Interviewer: What is the most distinctive residue at this site?

Designer: Perhaps a helical lysine, a positive charge in a site rich in aromatic residues. The target is a histidine phosphatase family protein from Williamsia herbipolensis.

Interviewer: The target's sequence is MRFGAESSDLDDRGRRDARTLGESLGAVPDVVLSGPEASVRQTARALGERVHVVPELRSVDLGSWTGRLPEDIPVEALALWFSDVTSTPHGGESVAAFVARVAAWFAHHIGSPAEAPSTPPPPSTVVVVAKPVVQAVVAHLGTAGVAGYFAVDVRPASLHTVSGGIVRAGL

The starting nanobody, numbered sequentially along its chain, is QVQLQESGGGLVQPGGSLRLSCAASGSTSSIALMGWYRQAPGKQRELVAAITTSGSTYYADSVKGRFTISRDNAKNTVYLQMNSLKPEDTAVYYCTATGKTPERMYWGQGTQVTVSS

Structure prediction before any mutation:
């Protein structure tokens, strides 16, 4: 598997996973939002005909690592990436910057989790994003914060509920 | 899910040797890199050695020539042979594995290595 694979079109397995996810939702959501990647948009269209693309929900910018195999990356650069959330060994976004970008968007558009218990339920929203974006949201909401990013386990084509749910494209 | 089990730590005199082992279990086909980090009290974790599935290795300057990392792909196990141990090698040693995607790193529980007379 190459870094940045979510920018590619879905393959046959990915298309099957997206169809299964759409069937598992049951009801059509009130709002469908999508990250901008090709596979993510294709997954989102399986959930509804009108999909609004949100550029701020793009996956982490992996810079010069995009399209490369992990085996082709110097081991010390890989180790730095996983051990220092502020590092940019690829020249793209750090984990910290990526999580901050995603978290800021959710805080502005979906509302604060800290206030959720005292407000009426919002309309159902499905947000379809690449796996790293789900990791960013889960890490941001967790007690460890950004430091927990790499420990978050996100299953392909999984559903995570945050004020209406988060849906990840299968790869 | 990948789980990592370290073994082989302990107390040893300066100049001595220890061999650490780390067995990986679970979804091991997704592992691209395995390695060892160490953390001494009050210090940051540092990469000690790493090895890819193809056998490419990395060593920190502080351990080159004294430590050797090797891998048994059939057993999904990596080894760290530590020779000519020094008191500054005293630390908790953590086995790590990284997946074939840049999002996931697995850590063992750690094993204590103490080098003292």
């Amino acid at each position: 598997m190459r870094f940045g694979a979510e920018s590619s079109d879905l393959d046959d397995r990915g298309r099957r996973d997206a169809r299964t996810l759409g069937e598992s939702l049951g009801a059509v959501p009130d709002v469908v939002l999508s990250g901008p990647e090709a596979s993510v948009r294709q997954t989102a269209r399986a959930l509804g005909e009108r999909v609004h693309v949100v550029p701020e929900l793009r996956s982490v910018d992996l810079g010069s690592w995009t399209g490369r195999l992990p085996e082709d990356i110097p081991v010390e650069a890989l180790a730095l990436w996983f051990s220092d959330v502020t590092s940019t060994p690829h020249g793209g976004e750090s984990v910290a910057a990526f999580v901050a970008r995603v978290a800021a968007w959710f805080a502005h558009h979906i509302g604060s989790p800290a206030e959720a218990p005292s407000t009426p339920p919002p309309p159902s929203t499905v947000v379809v994003v690449a796996k790293p974006v789900v990791q960013a949201v889960v890490a941001h909401l967790g007690t460890a914060g950004v430091a927990g990013y790499f420990a978050v386990d996100v299953r392909p084509a999984s559903l995570h509920t945050v004020s209406g749910g988060i849906v990840r494209a299968g790869l | 899910q990948v789980q990592l089990q370290e073994s082989g730590g302990g107390l040893v005199q300066p100049g001595g040797s220890l061999r650490l082992s780390c067995a990986a279990s679970g979804s091991t086909s997704s592992i691209a890199l395995m390695g060892w980090y160490r953390q001494a009290p009050g210090k940051q974790r540092e990469l000690v050695a790493a090895i890819t599935t193809s056998g490419s290795t990395y060593y920190a300057d502080s351990v080159k020539g004294r430590f050797t990392i090797s891998r048994d792909n059939a057993k999904n196990t990596v080894y760290l042979q530590m020779n000519s141990l020094k008191p500054e090698d005293t630390a908790v040693y953590y086995c790590t594995a990284t997946g074939k995607t840049p999002e996931r790193m697995y850590w063992g529980q750690g094993t204590q290595v103490t080098v003292s007379s």

What is the evidence?

Designer: Every structure and outcome here is computed, with no experiment behind it. Each mutant is compared with the incumbent, the best nanobody so far.

Interviewer: What comes of changing glutamate 103 to phenylalanine and methionine 105 to leucine, both in CDR3?

Designer: Predicted affinity increases, making this the incumbent. The start has no reliable pose, but now Phe103 nestles against the target's Val60, Leu62, Pro132 and Tyr149, its backbone hydrogen-bonding to Gln135. Leu105 meets the target's Phe82 and pairs backbones with Phe150. Hydrophobic side chains plausibly suit these surfaces, though neither substitution earns the credit alone.

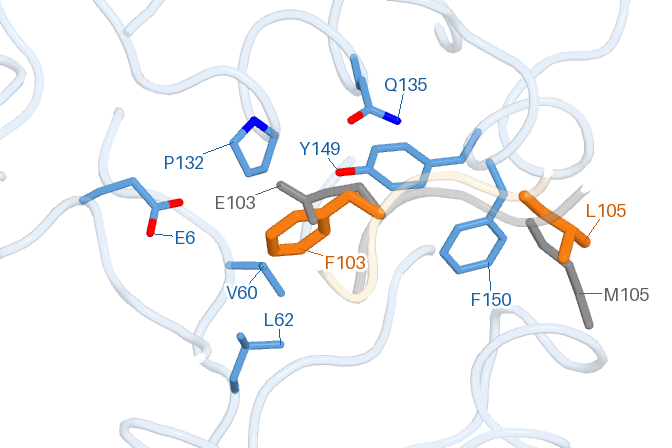
Glutamate 103 to phenylalanine and methionine 105 to leucine near the target's Pro132 and Phe150, with old side chains gray, new ones orange and target residues blue. Each close-up shows one of several predicted models, with close polar atoms joined by dashes; the description keeps to bonds found in a majority of the models.

Interviewer: And arginine 104 to threonine, between them?

Designer: Predicted affinity holds steady, so the incumbent stays. Arginine rests against the target's Asp153, while the shorter threonine only grazes nearby residues, suggesting that contact is dispensable.

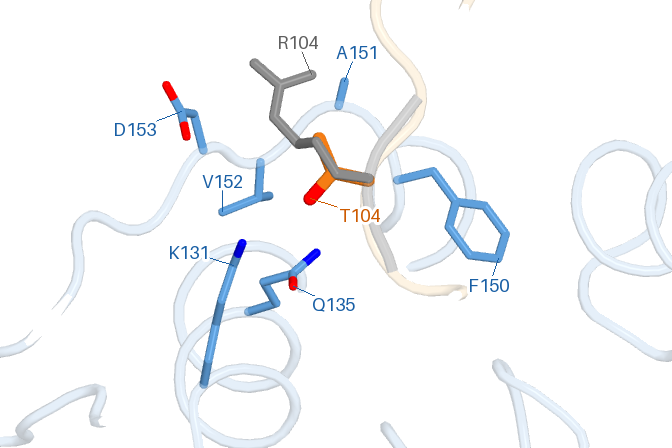
Arginine 104 to threonine, with the target's Lys131 and Asp153.

Interviewer: What about tyrosine 58 to leucine in CDR2, with leucine 105 to proline?

Designer: Predicted affinity decreases sharply, and no dependable pose remains. Tyr58 had lain against the target's Val75, Glu76 and Ala79. Proline restricts the backbone and lacks an amide hydrogen, so it may disrupt the pairing with the target's Phe150, but the two effects aren't separated.

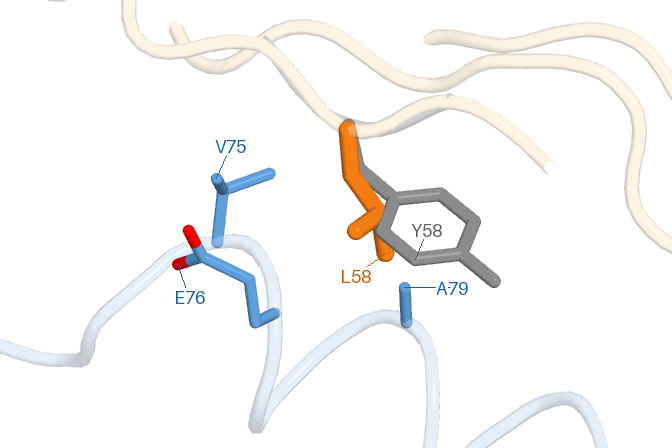
Tyrosine 58 to leucine, overlaid on the earlier pose, with the target's Val75, Glu76 and Ala79.

Interviewer: Threonine 98 to arginine, in CDR3?

Designer: That brings a large decrease in predicted affinity. Thr98 sits against the target's Phe82, where a long, charged side chain probably cannot fit, and the mutant finds no convincing pose.

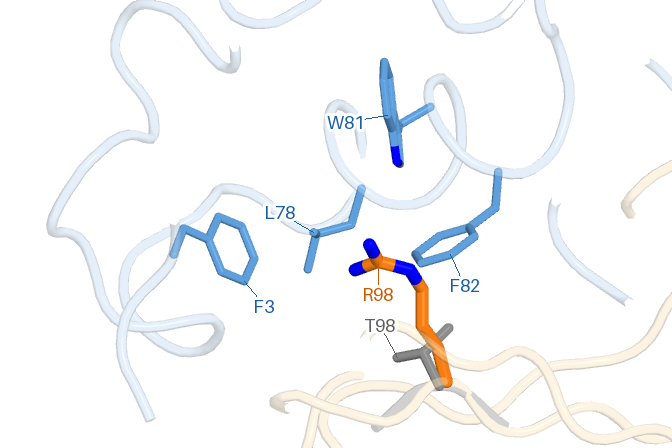
Threonine 98 to arginine, overlaid on the earlier pose, with the target's Trp81 and Phe82.

Interviewer: Suppose we change arginine 104 to methionine.

Designer: Predicted affinity is essentially unchanged. Methionine leans on the target's Asp153 as arginine does, so the positive charge seems unnecessary.

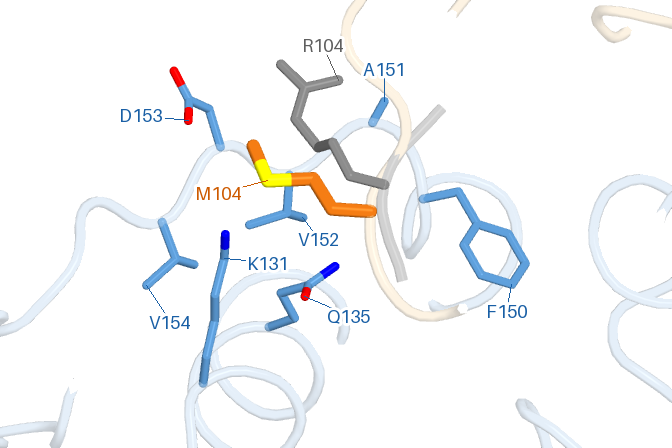
Arginine 104 to methionine, with the target's Val152 and Asp153.

Interviewer: How about proline 102 to leucine with phenylalanine 103 to serine?

Designer: Predicted affinity decreases, and the pose becomes uncertain. In the incumbent, Pro102 touches the target's Phe3 and Leu62, and its backbone hydrogen-bonds to Trp81. Serine is probably too small and polar to replace the ring at 103, though either substitution could contribute.

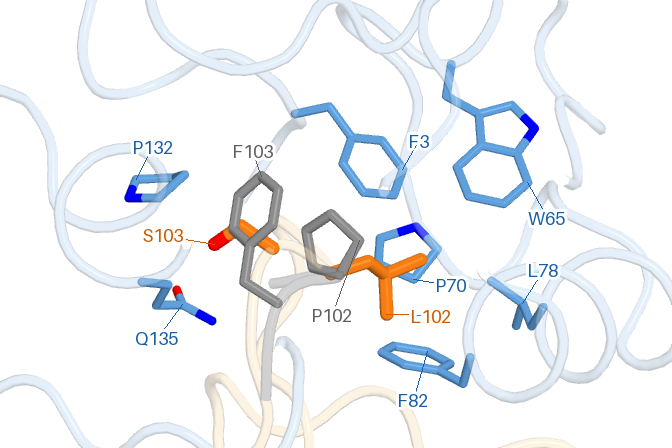
Proline 102 to leucine and phenylalanine 103 to serine, with the target's Phe3, Trp65 and Pro132.

Interviewer: Phenylalanine 103 to tyrosine, together with leucine 105 to glycine?

Designer: There is no real change in predicted affinity. Tyrosine keeps the target's Val60 and Pro132, loses Leu62 and Tyr149, and adds a hydrogen bond to Glu6. Glycine gives up the target's Phe82 but still pairs with Phe150, hinting that the backbone matters most at 105.

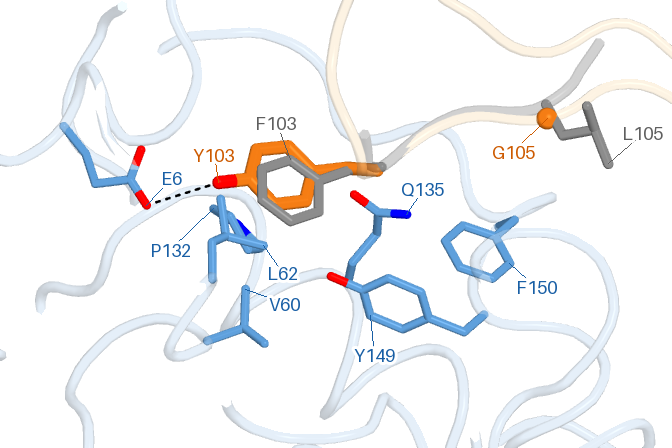
Phenylalanine 103 to tyrosine and leucine 105 to glycine, with the target's Glu6, Pro132 and Phe150.

Interviewer: What does lysine 100 to leucine do in CDR3?

Designer: Predicted affinity decreases steeply, with no trustworthy pose. Lysine only brushes the target's Met1, Phe3 and Pro70, so the contacts don't explain it.

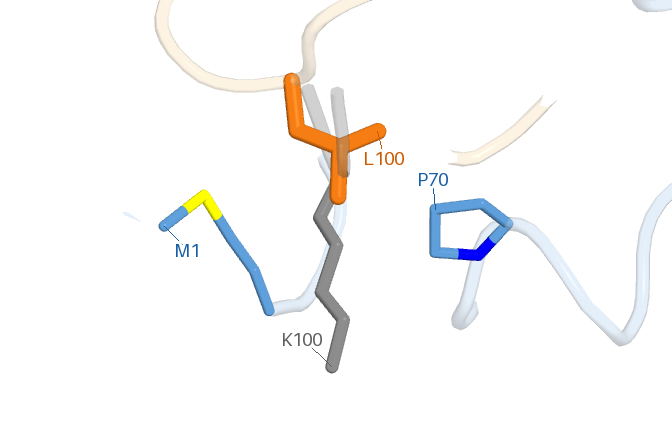
Lysine 100 to leucine, with the target's Met1 and Pro70.

Interviewer: And its neighbor, threonine 101 to aspartate?

Designer: This increases predicted affinity and becomes the incumbent. Threonine hardly reaches the target, whereas aspartate forms a salt bridge with its Lys131. The nanobody's Lys100 also gains one with the target's Glu71. Matching charges likely explains the gain.

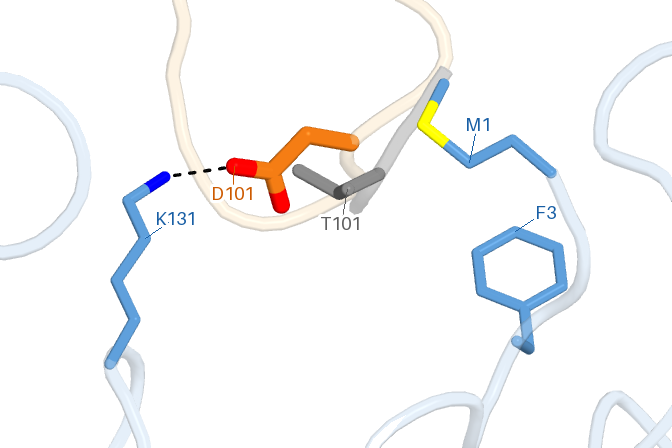
Threonine 101 to aspartate, with the target's Phe3 and Lys131.

Interviewer: Proline 102 to glutamine, plus phenylalanine 103 to leucine?

Designer: The decrease in predicted affinity is large, and no clear pose emerges. Pro102 had contacted the target's Phe3, and Phe103 its hydrophobic patch around Pro132. Glutamine may be too polar, leucine too small, or both.

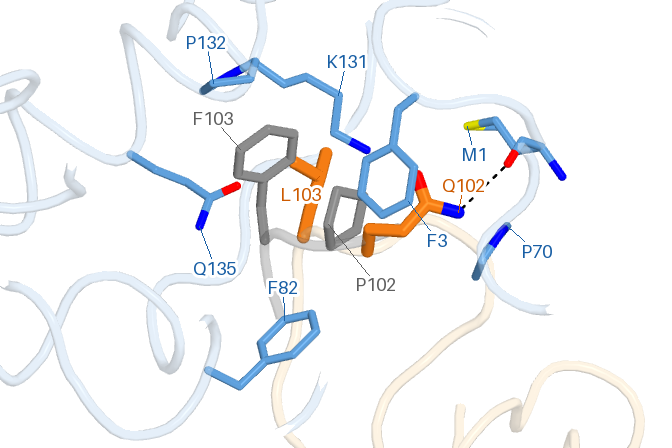
Proline 102 to glutamine and phenylalanine 103 to leucine, with the target's Phe3 and Pro132.

Interviewer: Take arginine 104 to asparagine with leucine 105 to lysine.

Designer: Predicted affinity stays about level, and neither is kept. Asparagine retains arginine's hydrogen bond to the target's Phe150 backbone and adds bonds to Lys131 and the Val152 backbone. However, Lys105 loses the backbone pairing, and the nanobody's Lys100 loses its salt bridge. Gains and losses may cancel.

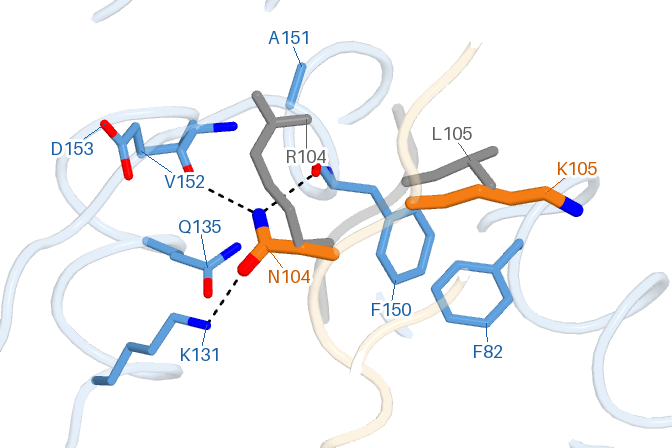
Arginine 104 to asparagine and leucine 105 to lysine, with the target's Lys131, Phe150 and Val152.

Interviewer: What if tyrosine 58 to leucine accompanies proline 102 to leucine?

Designer: Predicted affinity increases, and both enter the incumbent. Leu58 preserves contact with the target's Val75 and Glu76. Leu102 extends beyond proline's reach, packing against the target's Leu62, Trp65 and Trp81 as well as Phe3, which plausibly helps. Both appeared in weaker mutants, so suspicion there shifts toward their partners, Pro105 and Ser103.

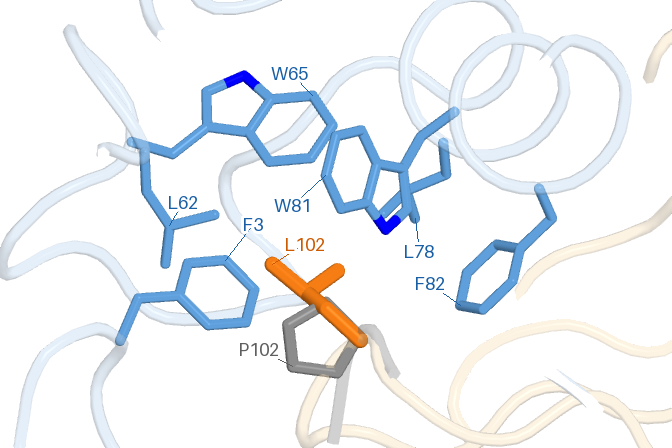
Proline 102 to leucine, with the target's Phe3, Leu62, Trp65 and Trp81.

Interviewer: Leucine 105 to tyrosine?

Designer: Here predicted affinity decreases. Tyrosine keeps leucine's packing and backbone bond with the target's Phe150 and even adds Phe82, so the contacts leave the loss unexplained.

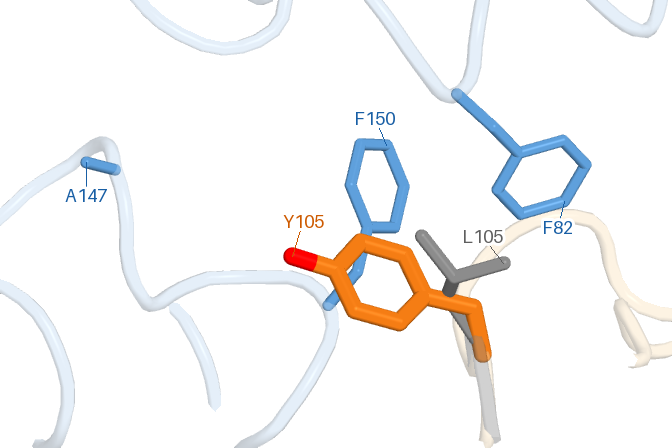
Leucine 105 to tyrosine, with the target's Phe82 and Phe150.

Interviewer: Lysine 100 to asparagine, alongside arginine 104 to asparagine?

Designer: An increase in predicted affinity makes this the incumbent. Asn100 leaves the target's Pro70 and has no stable contact. Asn104 again bonds to the target's Lys131 and the Phe150 and Val152 backbones, now with Leu105 still in place. That network may drive the gain, though neither substitution is isolated.

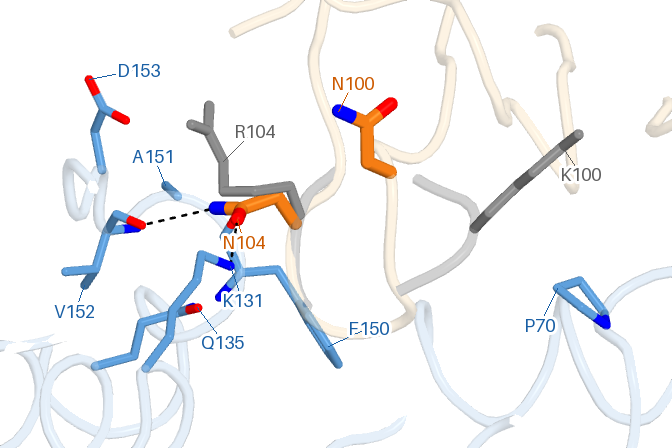
Lysine 100 and arginine 104 to asparagine, with the target's Pro70, Lys131, Phe150 and Val152.

Interviewer: Phenylalanine 103 to glutamate, with asparagine 104 to serine?

Designer: Predicted affinity decreases greatly. Glutamate gains a salt bridge to the target's Lys131 but abandons Val60, Leu62 and Tyr149. Serine keeps the Lys131 hydrogen bond while losing both bonds to the target's backbone. The added charge apparently cannot repay those losses.

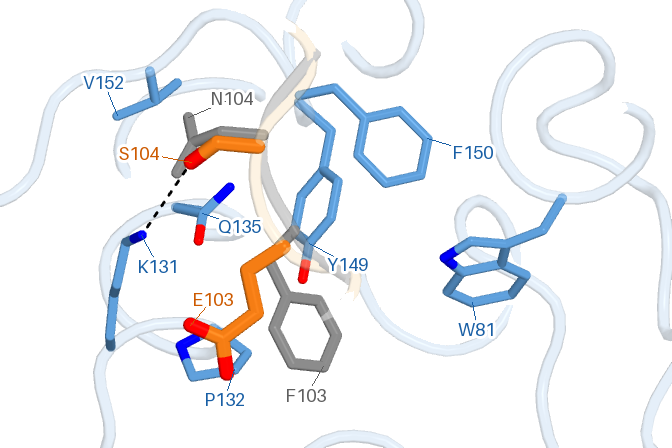
Phenylalanine 103 to glutamate and asparagine 104 to serine, with the target's Lys131, Tyr149 and Phe150.

Interviewer: Which design is best overall?

Designer: The incumbent carrying Leu58, Asn100, Asp101, Leu102, Phe103, Asn104 and Leu105. Its modelled interface is confident, and its predicted affinity far exceeds the start's. Its sequence is QVQLQESGGGLVQPGGSLRLSCAASGSTSSIALMGWYRQAPGKQRELVAAITTSGSTLYADSVKGRFTISRDNAKNTVYLQMNSLKPEDTAVYYCTATGNDLFNLYWGQGTQVTVSS

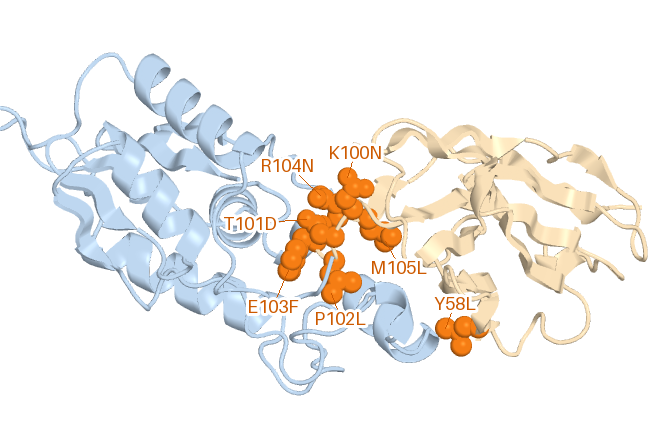
The whole final complex, with the target pale blue, the nanobody pale orange and side chains that differ from the start as orange spheres.

Interviewer: So what does this target want?

Designer: The predictions favor an interface carried by CDR3: an aromatic ring at 103 for the target's patch around Pro132, leucine at 102 against its Phe3 and Trp65, aspartate at 101 for its Lys131, and asparagine at 104 to bond with that lysine and the nearby backbone. Leucine at 105 preserves backbone pairing with the target's Phe150, while Leu58 in CDR2 covers its Val75.

They disfavor arginine at 98, leucine at 100 and tyrosine at 105. Proline at 105, glutamine at 102 and nonaromatic residues at 103 also look risky, though that evidence comes from paired substitutions.